Antibody variants against a DUF910 family protein

Our target was a small DUF910 family protein from Bacillota. Its site was almost entirely helical, with tyrosines and aliphatic side chains lying among charged and polar ones.

The target sequence was: MTYFELQQLLKQYHTFIYTGDKCGDLDLIQTEIKELYQLGLIDEKIYRDANITIMQERRIEKLKRTQ

The binder, an antibody Fv, started as: VH: QVQLVQSGAEVKKPGASVKVSCKASGYTFTDYFIHWVRQAPGQGLEWMGYINSLTGRTSYHQNFKDRVTMTRDTSISTAYMELSRLRSDDTAVYYCARESMEFESDGSLDIWGQGTTVTVSS VL: DIVMSQSPSSLSASVGDRVTITCKSSQSLGGEGTLYYPLAWYQQKPGKSPKLLIYWADSLESGVPDRFSGSGSGTDFTLTISSLQPEDFATYYCQQHYDGRTFGQGTKLEIK

All structures and outcomes here were predicted computationally, not measured by experiment. Binder residues are marked VH or VL and numbered sequentially along each chain. Each mutant was built on the best design so far, the template.

We began in CDR-L3, with arginine in place of VL Tyr98, which made a backbone hydrogen bond to target Arg48. The mutant ranked worse and could not be placed reliably on the target. Repulsion between the arginines may have contributed.

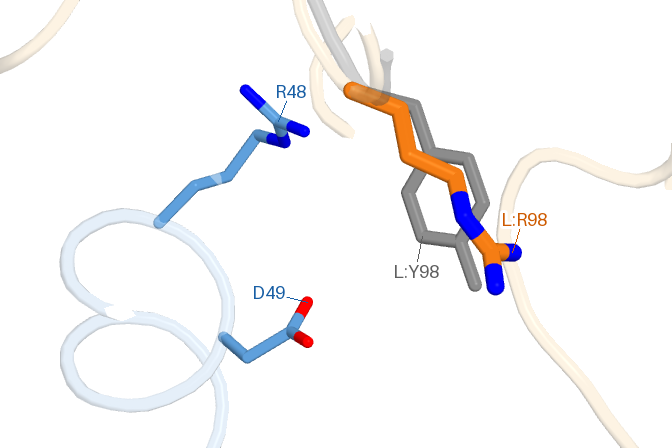
Arginine (orange) in place of VL Tyr98 (gray), overlaid on the template's pose, with target Arg48 and Asp49 (blue). Throughout, dashed lines are the polar contacts of just the one model drawn; the text follows the consensus of the predictions, so the two can differ.

Next came glutamine in place of the same VL Tyr98, beside target Arg48. This was disfavored by the calculation, and its pose was also uncertain. Since a neutral side chain fared poorly too, losing the aromatic ring probably mattered beyond any charge effect.

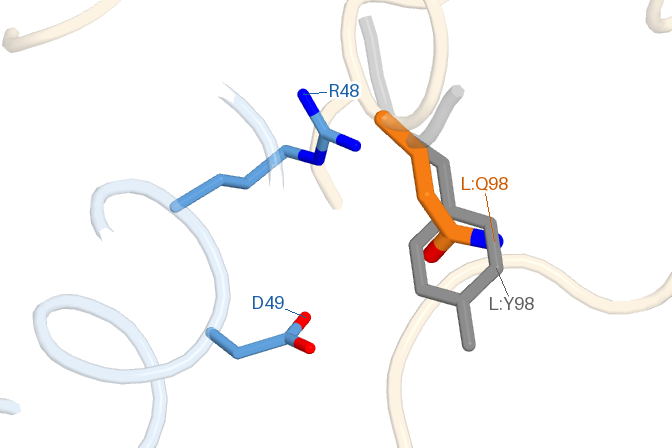
Glutamine in place of VL Tyr98, overlaid on the template's pose, with target Arg48 and Asp49.

In CDR-L1, leucine went in place of VL Pro38, which rested against target Arg48. The ranking hardly moved, and proline stayed. Leucine reached target Ile52 as well as Arg48, but VL Leu35 stopped packing against target Gln56 and VL His97 lost its backbone hydrogen bond to Arg48. Gains and losses may have cancelled.

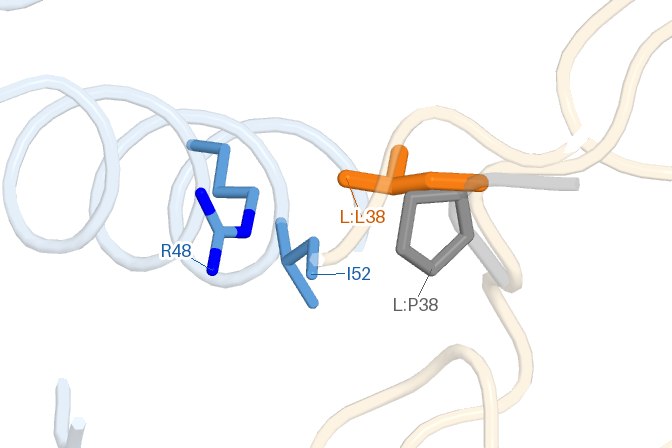
Leucine in place of VL Pro38, with target Arg48 and Ile52.

In CDR-H3, VH Met101 lay against target Lys34 and Tyr37, with a backbone hydrogen bond to the lysine. Glutamate in place of this methionine gave a poorer predicted binder, with no dependable pose. Despite the nearby positive charge, the position seemed to prefer a flexible, nonpolar side chain.

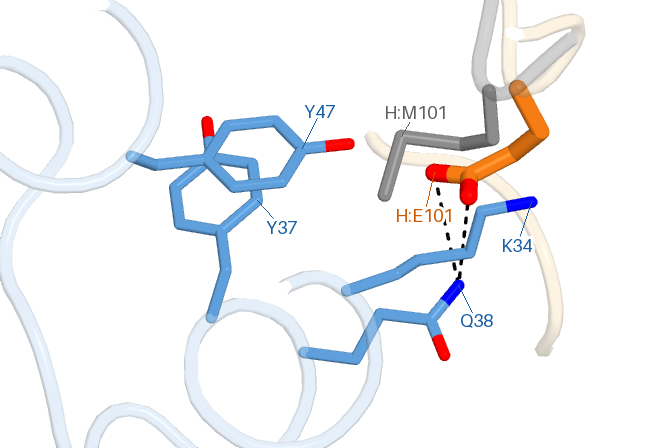
Glutamate in place of VH Met101, with target Lys34, Tyr37, Gln38 and Tyr47.

Further along that loop came leucine in place of VH Gly107, which had no consistent contact with the target. The mutant ranked better and became the template. Leucine nestled against target Tyr37, Glu44, Tyr47 and Arg48, and VH Glu99 now met Tyr37. The added side chain probably filled an empty space lined by aromatic rings and the hydrocarbon stems of charged residues.

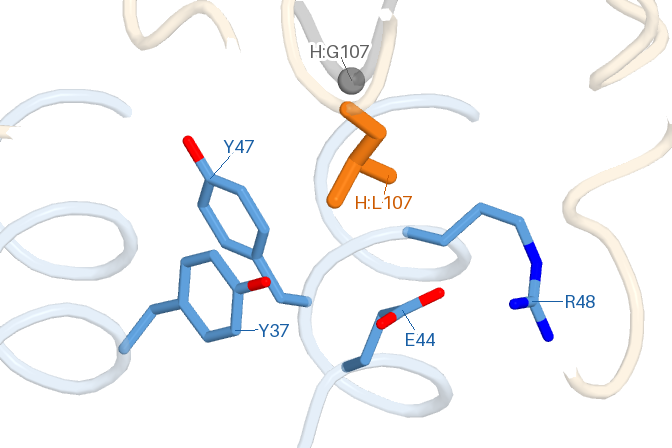
Leucine in place of VH Gly107, with target Tyr37, Glu44, Tyr47 and Arg48.

Back in CDR-L1, VL Tyr36 covered target Ile52, Met55 and Gln56. With aspartate in place of this tyrosine, the design was predicted to bind far worse. No trustworthy pose emerged, but a short, charged group would presumably be a poor cover for this largely hydrophobic patch.

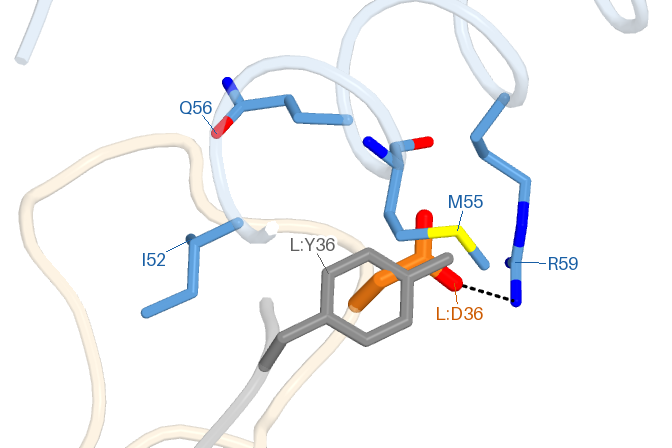
Aspartate in place of VL Tyr36, with target Ile52, Met55, Gln56 and Arg59.

Another mutant had aspartate in place of VH Leu107, amid target Tyr37, Glu44, Tyr47 and Arg48. The predicted effect was strongly negative, and the pose was unresolved. Aspartate branches much as leucine does, so the likely cost was burying a negative charge near Glu44.

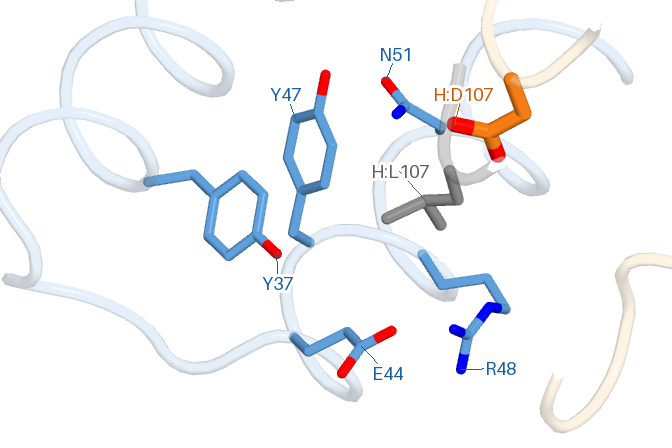
Aspartate in place of VH Leu107, with target Tyr37, Glu44, Tyr47, Arg48 and Asn51.

In CDR-L2, valine went in place of VL Trp56, whose rings spanned target Arg48, Ile52 and Met55. The calculation disfavored it. Valine only grazed Met55, and VL Leu35 lost touch with target Arg59. New packing of VH Glu104 against Met55 and VL Tyr98 against Arg48 apparently could not replace the broad indole surface.

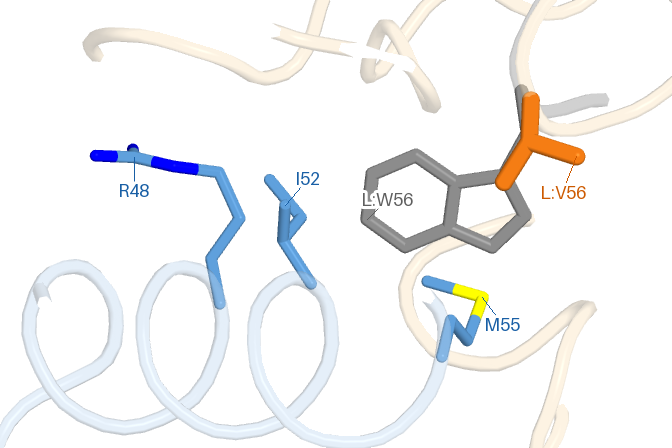
Valine in place of VL Trp56, with target Arg48, Ile52 and Met55.

Over in CDR-H1, VH Phe33 leaned on target Tyr37 and Gln38. Isoleucine in place of this phenylalanine ranked worse and left the binding geometry in doubt. Hydrophobicity alone seemed insufficient; perhaps a side chain branched so near the backbone fitted badly or lacked reach.

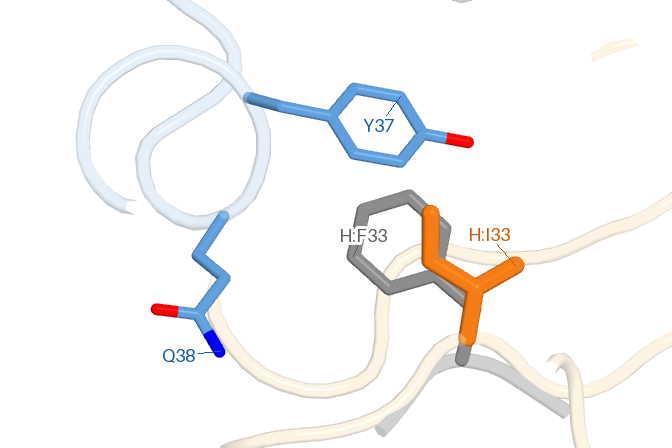
Isoleucine in place of VH Phe33, with target Tyr37 and Gln38.

Then came methionine in place of VH Phe33, again facing target Tyr37 and Gln38. This was a better predicted binder, and the mutation was carried forward. Methionine retained only the packing against Tyr37, so the contacts alone did not explain the gain. Its flexible, unbranched chain may have settled more comfortably than either phenylalanine or isoleucine.

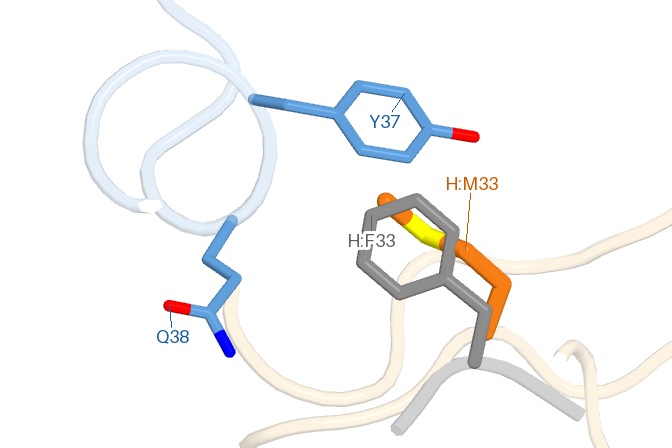
Methionine in place of VH Phe33, with target Tyr37 and Gln38.

In this template, VH Met101 touched target Lys34, Tyr37 and Gln38 and kept its backbone hydrogen bond to Lys34. Tryptophan in place of Met101 had a negative predicted effect. It packed against Lys34 and Gln38 and made a backbone hydrogen bond to target Tyr47, but gave up the Tyr37 contact and the bond to Lys34. VH Asp31 also lost its backbone hydrogen bond to Gln38. The bulky rings probably disturbed the local fit.

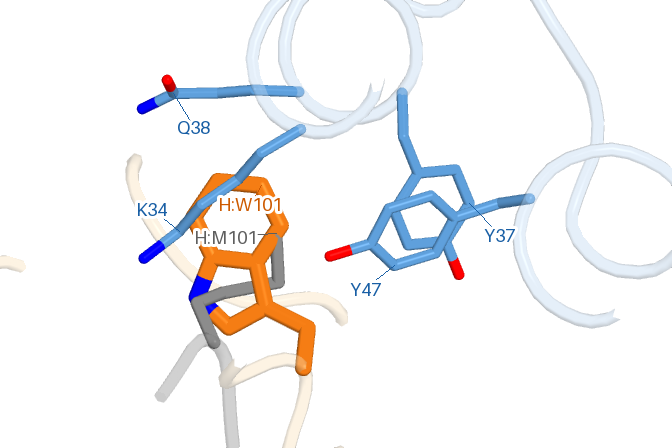
Tryptophan in place of VH Met101, with target Lys34, Tyr37, Gln38 and Tyr47.

Also in CDR-H3, serine went in place of VH Asp106, which hydrogen-bonded to target Tyr47 and Asn51 and lay against the tyrosine. The mutant was predicted to bind far better and became the template. Serine kept the Tyr47 packing and the Asn51 bond. VH Phe103 gained contact with target Asn51, Ile54 and Met55, although VH Leu107 left target Tyr37. A small, neutral hydroxyl was plausibly cheaper to bury than a carboxylate and let the loop sit closer.

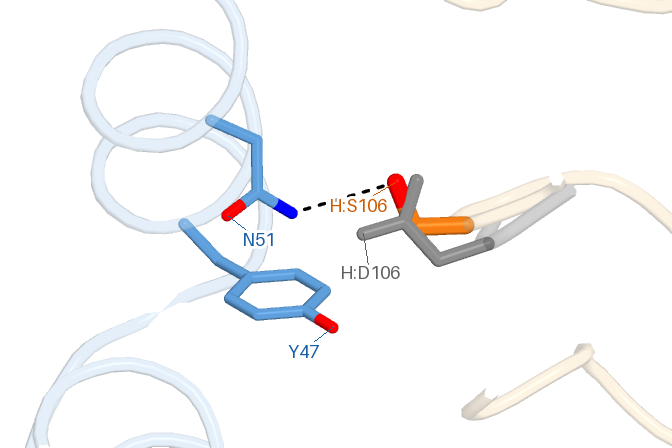
Serine in place of VH Asp106, with target Tyr47 and Asn51.

At that loop's base, VH Glu99 packed against and hydrogen-bonded to target Tyr37, close to the like charge of target Glu44. Asparagine in place of Glu99 ranked worse. It scarcely reached Tyr37, and VH Ser106 lost its packing against target Tyr47, though VH Met101 and VH Leu107 gained contacts. Holding Tyr37 apparently mattered more than relieving the repulsion.

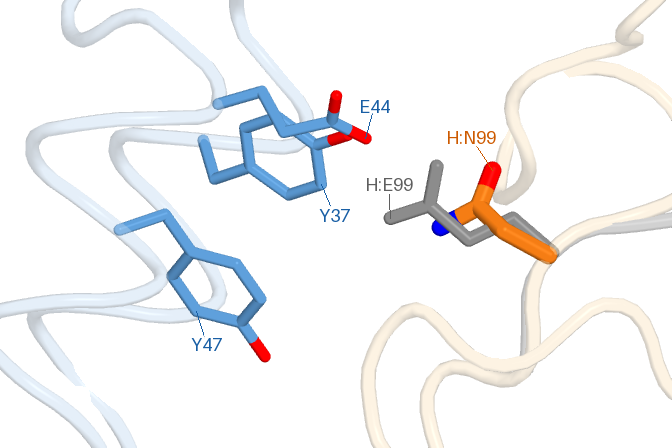
Asparagine in place of VH Glu99, with target Tyr37, Glu44 and Tyr47.

In CDR-H2, valine went in place of VH Thr55, which just brushed target Leu39 and Gly40. The predicted effect was about neutral, so threonine remained. Valine packed against Leu39, and other contacts appeared, including a hydrogen bond from VH Asn52 to the backbone of target Tyr37. Why these brought no benefit was unclear.

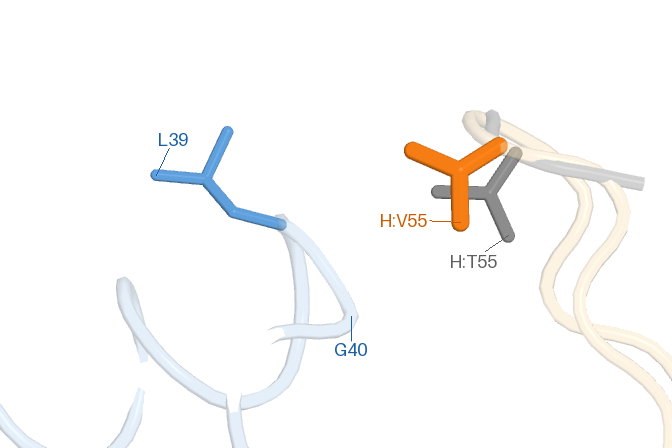
Valine in place of VH Thr55, with target Leu39 and Gly40.

Next door, VH Leu54 rested on target Leu39. Valine in place of Leu54 was neither favored nor disfavored, and the template stood. Valine only skimmed target Gln38, which VH Met101 now packed against. The contact with Leu39 may have contributed little.

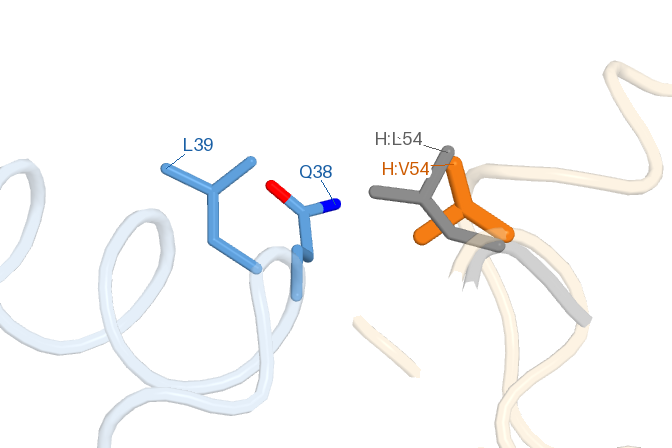
Valine in place of VH Leu54, with target Gln38 and Leu39.

The best design thus carried methionine in place of VH Phe33, serine in place of VH Asp106 and leucine in place of VH Gly107. It ranked far better than the start, and its interface was modelled with confidence.

Its sequence was: VH: QVQLVQSGAEVKKPGASVKVSCKASGYTFTDYMIHWVRQAPGQGLEWMGYINSLTGRTSYHQNFKDRVTMTRDTSISTAYMELSRLRSDDTAVYYCARESMEFESSLSLDIWGQGTTVTVSS VL: DIVMSQSPSSLSASVGDRVTITCKSSQSLGGEGTLYYPLAWYQQKPGKSPKLLIYWADSLESGVPDRFSGSGSGTDFTLTISSLQPEDFATYYCQQHYDGRTFGQGTKLEIK

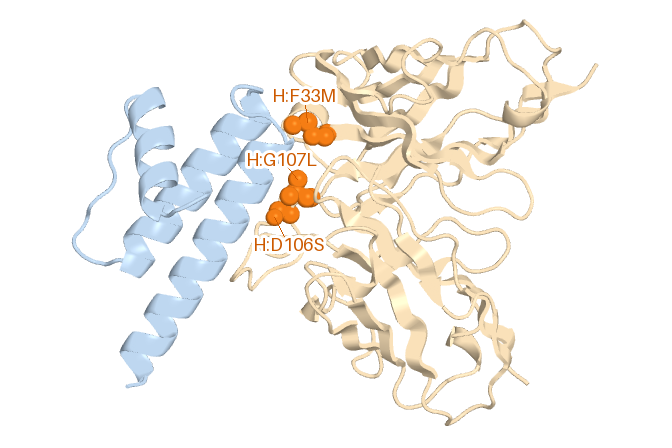
The final complex, with the target in pale blue, the binder in pale orange and the side chains that differ from the start as orange spheres.

So what did this target want? In CDR-H3, the predictions favored a nonpolar leucine at VH 107 against target Tyr47 and Arg48, beside a small, neutral hydrogen-bonding residue at VH 106 for target Asn51. Around target Tyr37, they favored flexible methionines at VH 33 and 101 and a glutamate long enough to reach from VH 99. They preferred large aromatics at VL 36 and 56, over target Ile52 and Met55, and tyrosine at VL 98 beside Arg48. VL 38 and VH 54 and 55 tolerated the aliphatic swaps tried, without gain. The changes to avoid, by these predictions, were negative charge at the hydrophobic contacts, loss of those VL rings, early branching at VH 33 and extra bulk at VH 101.